The target is the YebF/Cmi domain of Yersinia pestis protein YebF: KVPACIGLNQSQVATQVKRDFLQNRIPRWEADKKQLGTDKPVVWINVVDIIGKDDIWQVPLIARGNKGDKTYQVVLDCKSGTMTYTGL

The starting binder is a nanobody (VHH): QLQLVESGGGLVQAGGSMRLSCAASRNIFNLVVGWHRQAPGKQRELVAKILRSIIIYADSVKGRFTISRDNTKNTVYLQMNSLKVEDTAVYYCAAYDVRENETYWGQGTQVTVSS

A model of the two together, with the target as the first chain:
Amino acid sequence: KVPACIGLNQSQVATQVKRDFLQNRIPRWEADKKQLGTDKPVVWINVVDIIGKDDIWQVPLIARGNKGDKTYQVVLDCKSGTMTYTGL
Amino acid sequence: QLQLVESGGGLVQAGGSMRLSCAASRNIFNLVVGWHRQAPGKQRELVAKILRSIIIYADSVKGRFTISRDNTKNTVYLQMNSLKVEDTAVYYCAAYDVRENETYWGQGTQVTVSS
Repeated sequence: KVPACIGLNQSQVATQVKRDFLQNRIPRWEADKKQLGTDKPVVWINVVDIIGKDDIWQVPLIARGNKGDKTYQVVLDCKSGTMTYTGL
Repeated sequence: QLQLVESGGGLVQAGGSMRLSCAASRNIFNLVVGWHRQAPGKQRELVAKILRSIIIYADSVKGRFTISRDNTKNTVYLQMNSLKVEDTAVYYCAAYDVRENETYWGQGTQVTVSS
């Protein structure tokens, strides 16, 4: 469901996560959209905060919208091809 | 298994300061670690949490409380300044492992702010 991610560095992982959030999560999840006040929030991923390598990555993501910010911990599992978002 | 032990609580006058410590039995750098509090008759509420460089505060404590960590000591701190009577509560250290969906709690430490 996500692009292959084995062999990526932290910056490349950040790019994949940001793209998935903006293209797949926010357009489909009305509660998050309402909390942020937009379907096109500004997204920050600080690569120094990324945890893991190769198979599994934990990627903190901050989304800023018109009504406020929301922070997620994103788990990218490269073997199963899944990206799981948990609100912080 | 992760054990968390809080310390530093006690009695303080309004306007005063206090520093809480939470010592962990193993490395907590990759966990969401923070402080919650529960006042008598109220639900436990988030005070502050930290994950790597990301810090989140409850609105009621912004500007007065500071969370920090010392990774060499596996310890998280809560510096509480400008304390108010309404900050009176049992303060709990908590650590959350997103991969395991597990939350670990300390036993709590009482903070009492008198006028």

The site lies mostly on the target's strands. In the binder's CDR2, L51, I54 and I56 cover target P60, I62, T71 and L88, while S53 hydrogen-bonds to target D49, and K49 and R52 to the target backbone. N30 in CDR1 rests on target I51. In CDR3, Y96 meets target T86, V98 meets target Q73, and R99 lies against target I56 and Q58.

All structures and binding effects here are computed, not measured. Numbering is sequential along each chain rather than by an antibody scheme, and residues belong to the binder unless marked as the target's. Each mutant is built on and compared with the best design so far, called the reference.

## Mutant 1

What does V32I/L51Y/I54V do to the starting design?

Prediction: It is expected to hurt. In the reference, L51 and I54 share target P60, I54 also reaches target I62 and T71, and V32 grazes target L88. The mutant cannot be placed reliably. A bulky ring at 51 or a shorter chain at 54 may spoil the nonpolar fit, but neither is tested alone.

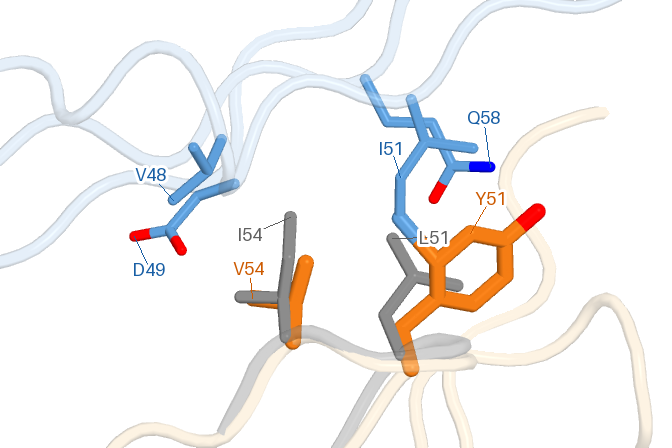
I54V and L51Y near target V48, D49, I51 and Q58, with the old binder overlaid on the new pose, old side chains gray, new ones orange and target residues blue. These views use one predicted model apiece and draw its polar contacts as dashes; the description keeps to bonds found in a majority of the models.

## Mutant 2

How does R52L/Y96F/V98I fare?

Prediction: The set is computed to be unfavorable. Leucine cannot make the hydrogen bond that R52 gives to the backbone of target V48. Phenylalanine drops a hydroxyl near target T86, and isoleucine adds bulk near target Q73. With no dependable model of the complex, the cause stays open.

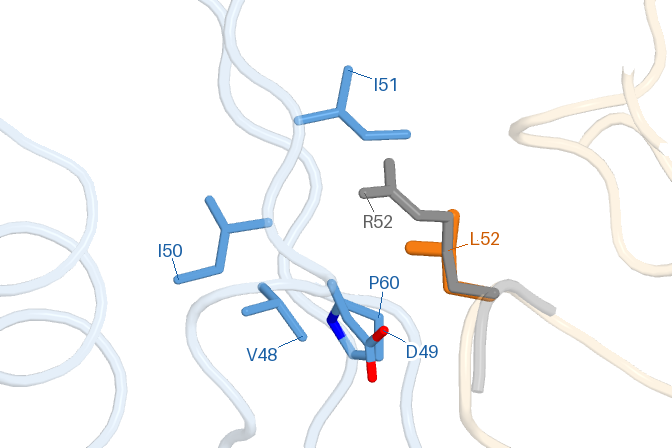
R52L beside target V48, D49, I50, I51 and P60.

## Mutant 3

What follows from N30G/R99L?

Prediction: This pair is expected to help greatly, and it becomes the reference. R99 lies on target I56 and Q58, whereas L99 lies on target Q58 and V75. Leucine plausibly suits this partly nonpolar strand surface better than a charged group does.

G30 gives up asparagine's packing on target I51, only brushing it and target Q58, and K49 loses its hydrogen bond to the backbone of target L88. The gain comes despite these losses and could belong to either replacement.

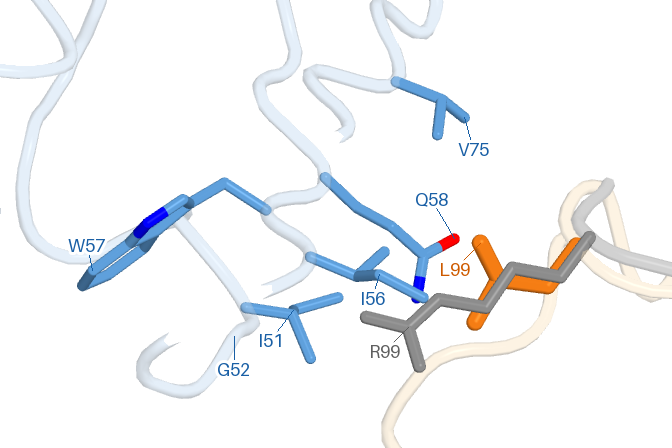
R99L among target I51, G52, I56, W57, Q58 and V75.

## Mutant 4

What is the effect of two acidic replacements in CDR3, Y96E/T103D?

Prediction: They are expected to hurt. Position 96 stays at the fringe of target T86, and 103 has no lasting contact in either form. Nearby, L99 slips from target Q58 and V75 onto target I56, while V98 picks up target T86. The added charges may act indirectly, by shifting the loop.

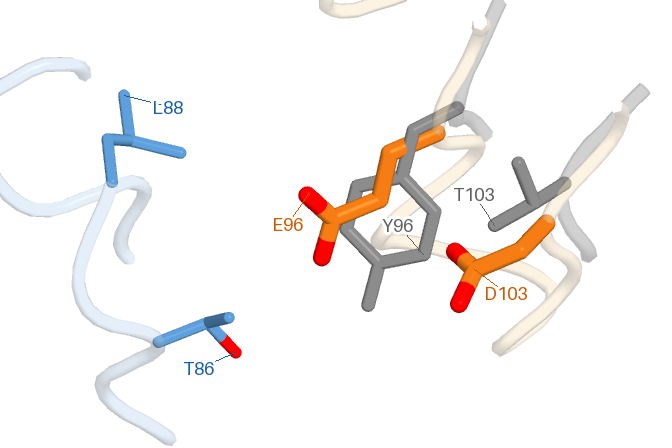
Y96E and T103D with target T86 and L88.

## Mutant 5

How does F29G/R52E/E100L compare with the reference?

Prediction: It is computed to be unfavorable. E52 still rests on target D49 and I51, but loses the bond to the backbone of target V48 and brings its negative charge close to that aspartate. Position 29 remains marginal and 100 remains out of contact. G30 and K49 gain hydrogen bonds, so the mixed changes identify no single cause.

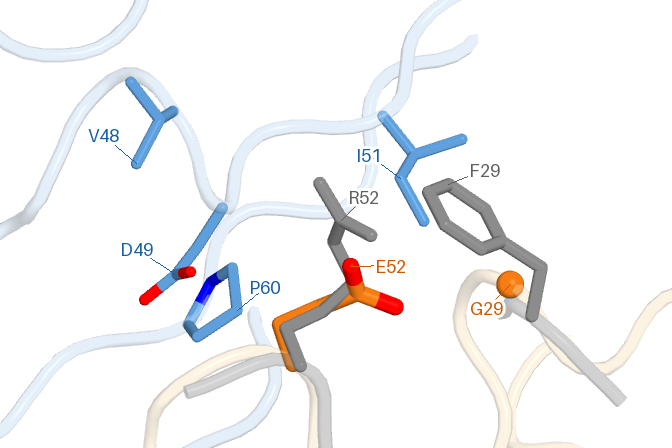
R52E and F29G with target V48, D49, I51 and P60.

## Mutant 6

What happens with V32I/R52E?

Prediction: The pair is expected to hurt badly. It enlarges a side chain at the edge of target L88 and removes the arginine that bonds to target V48. No trustworthy pose emerges, so contacts cannot explain the size of the loss or assign it to one replacement.

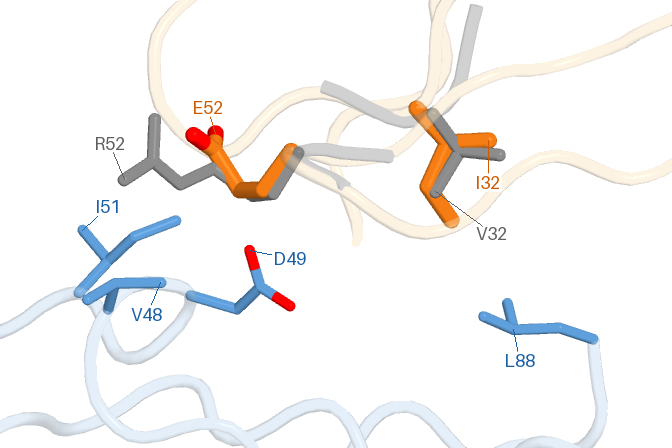
R52E and V32I with target V48, D49, I51 and L88.

## Mutant 7

Where does R52M/L99A leave the design?

Prediction: The effect is computed to be about neutral, and the reference stays. M52 keeps the packing on target D49 and I51 without arginine's hydrogen bond. A99 still reaches target Q58 and V75, and V98 adds target T86. This suggests that the bond at 52 is dispensable and that a small nonpolar residue can serve at 99.

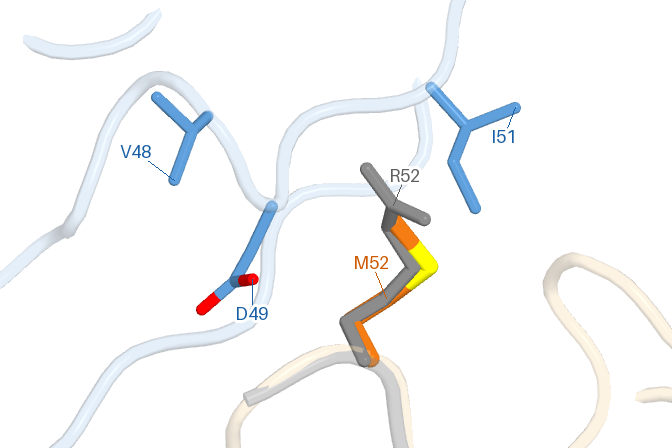
R52M against target V48, D49 and I51.

## Mutant 8

What comes of the adjacent CDR2 replacements S53V/I54M?

Prediction: They are computed to be strongly unfavorable. S53 holds target D49 through both backbone and side chain, and valine lacks the necessary hydroxyl. Methionine puts a longer, flexible chain where branched I54 fits target P60, I62 and T71. Either could unseat the loop, though the mutant's pose is too uncertain to tell.

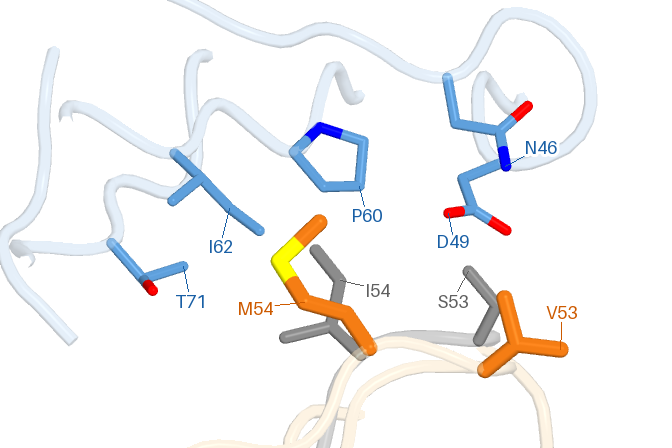
I54M and S53V with target N46, D49, P60, I62 and T71.

## Mutant 9

How does the design respond to L51M/V98Q/L99T?

Prediction: This combination is expected to hurt severely. In the reference, L51 sits on target P60, V98 on target Q73, and L99 on target Q58 and V75. Making both CDR3 residues polar while reshaping 51 may weaken packing in several places, but there is no reliable pose to confirm it.

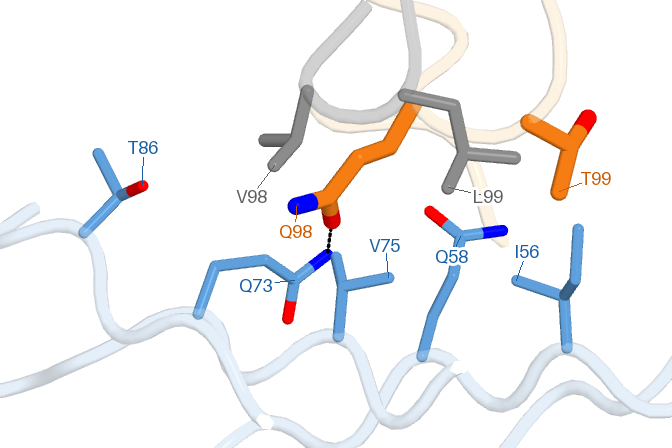
V98Q and L99T with target I56, Q58, Q73, V75 and T86.

## Mutant 10

What does F29Y/L99R do?

Prediction: It is computed to be highly unfavorable. The complex cannot be modelled with confidence. Since F29 only skims target I51, the likelier cause is arginine displacing leucine from target Q58 and V75. That agrees with mutant 3, although neither comparison isolates position 99.

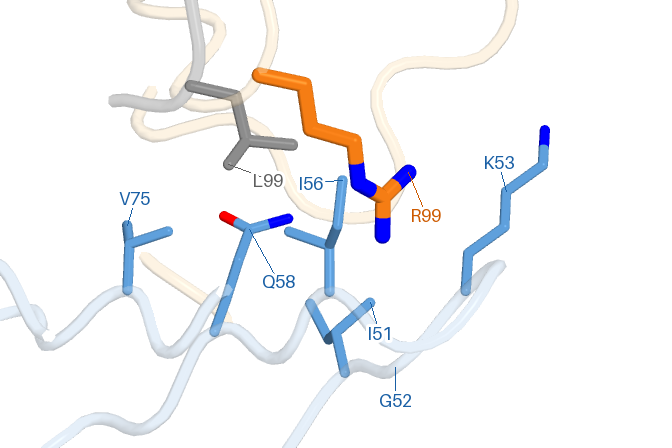
L99R near target I51, G52, K53, I56, Q58 and V75.

## Mutant 11

What results from changing CDR1 with F29G/G30A/V32I?

Prediction: Little change is expected, and the reference is kept. A30 and I32 turn glancing contacts into packing on target I51 and L88, respectively, while G29 stays peripheral. Target L88 also gains packing from L51 and a backbone hydrogen bond from K49. Added contacts evidently need not improve predicted binding.

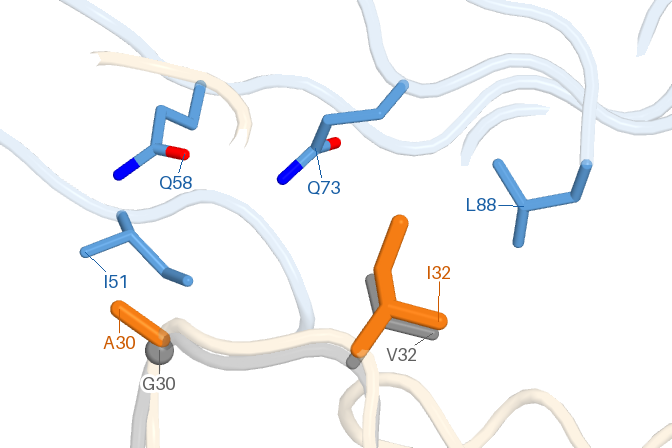
G30A and V32I with target I51, Q58, Q73 and L88.

## Mutant 12

How does F29G/V32I/Y96K turn out?

Prediction: It is expected to help, and all three replacements are carried forward. With one more carbon than valine, I32 settles onto target L88. L51 joins it there, and V98 gains target T86. Like their predecessors, G29 and K96 make only faint contact, with target I51 and T86 respectively.

Mutant 11 shares F29G/V32I, so the difference lies in adding K96, keeping G30, or both.

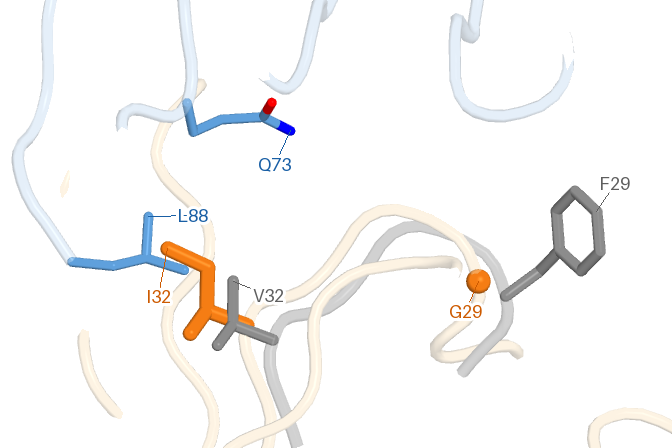
V32I and F29G with target Q73 and L88.

## Mutant 13

What do the larger side chains of I32Y/V98L bring?

Prediction: The result is computed to be very unfavorable. Y32 leaves target L88 to lie against target Q73 and hydrogen-bond with it, and L98 trades target T86 for target Q58. CDR2 rearranges too: K49 loses its packing on target L88, and L51 moves from target P60 and Q73 to target I51. The extra bulk appears to disturb the fit more than new hydrogen bonds can repay.

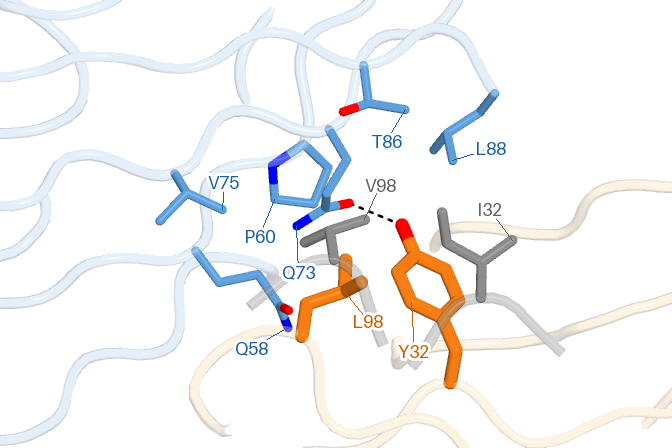
V98L and I32Y with target Q58, P60, Q73, V75, T86 and L88.

## Mutant 14

What is the outcome of G29R/G30N?

Prediction: These replacements are expected to hurt. R29 finds no stable partner, while N30 regains packing on target I51. Elsewhere, L51 loses target L88, V98 loses target T86, and R52 loses a bond to the backbone of target D49. Small residues here may let the neighboring loops sit more closely.

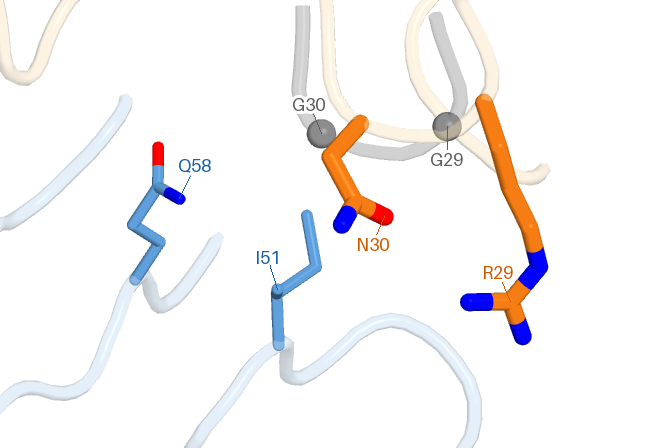
G30N and G29R with target I51 and Q58.

## Mutant 15

How does R52E/I55K affect the design?

Prediction: It is computed to be favorable, and it becomes the reference. E52 gives up hydrogen bonds to the backbone of target V48 and D49, but extends its packing from target D49 and I51 to target P60. The G30 backbone gains a bond to target Q73. Neither residue at 55 makes steady contact.

The gain comes despite like charges at E52 and target D49. K55 might offset the charge, but the contacts do not settle why this mutant differs from mutants 5 and 6, which also carry E52.

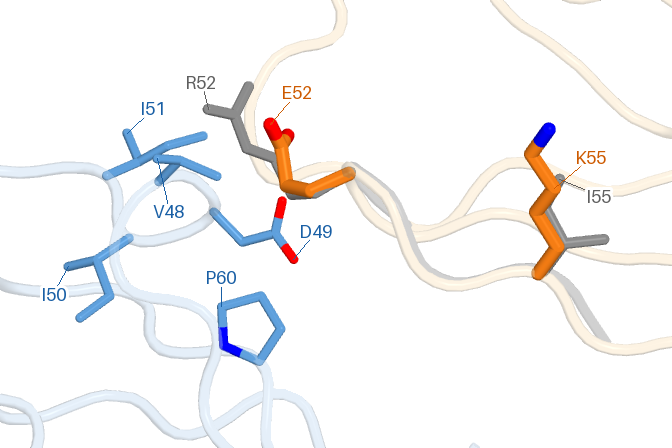
R52E and I55K with target V48, D49, I50, I51 and P60.

## Mutant 16

What does G30A/E52R/E100L change?

Prediction: It is expected to make little difference, so the reference stands. R52 recovers its bonds to the backbone of target V48 and D49 and removes the like-charge pairing. A30 rests on target I51, but the bonds from position 30 to target Q73 and from K49 to target L88 disappear. Position 100 stays off the interface. The gains and losses may simply cancel.

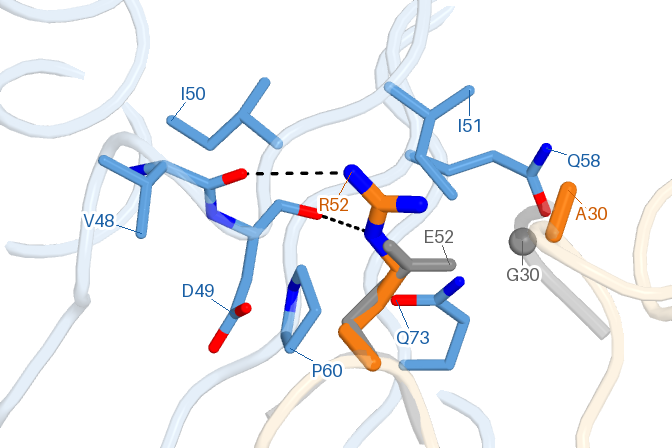
E52R and G30A with target V48, D49, I50, I51, Q58, P60 and Q73.

## The resulting design

The best design overall is mutant 15: QLQLVESGGGLVQAGGSMRLSCAASRNIGGLIVGWHRQAPGKQRELVAKILESIKIYADSVKGRFTISRDNTKNTVYLQMNSLKVEDTAVYYCAAKDVLENETYWGQGTQVTVSS

It carries F29G/N30G/V32I/R52E/I55K/Y96K/R99L. Together these are computed to be strongly favorable relative to the start, and the interface is modelled with moderate confidence.

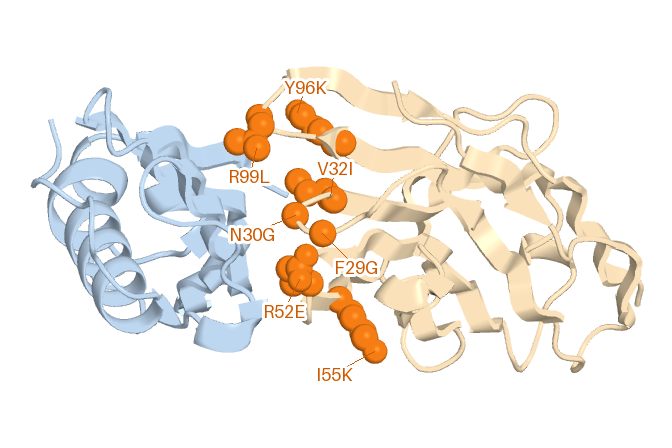
The whole final complex, with the target pale blue, the binder pale orange and side chains that differ from the start as orange spheres.

## What this target wants

The predictions favor aliphatic side chains of modest size across the target's strands and adjoining L88. I32, L51 and I56 gather on target L88, whose backbone bonds to K49. L51 and I54 cover target P60, with I54 extending to target I62 and T71. V98 meets target Q73 and T86, and leucine at 99, or perhaps alanine, meets target Q58 and V75.

They also favor keeping S53 as the hydrogen-bond partner of target D49, and a small residue at 30. Position 52 appears to need a long side chain against target D49 and I51, with arginine, methionine or glutamate acceptable depending on the other replacements. Lysines at 55 and 96 accompany predicted gains without a clear contact role.

The changes to avoid are added bulk at 32 and 98 together, polar or charged residues at 98 and 99, paired acids at 96 and 103, and disturbance of L51, S53 and I54. Each of these preferences is inferred from replacements made in combination.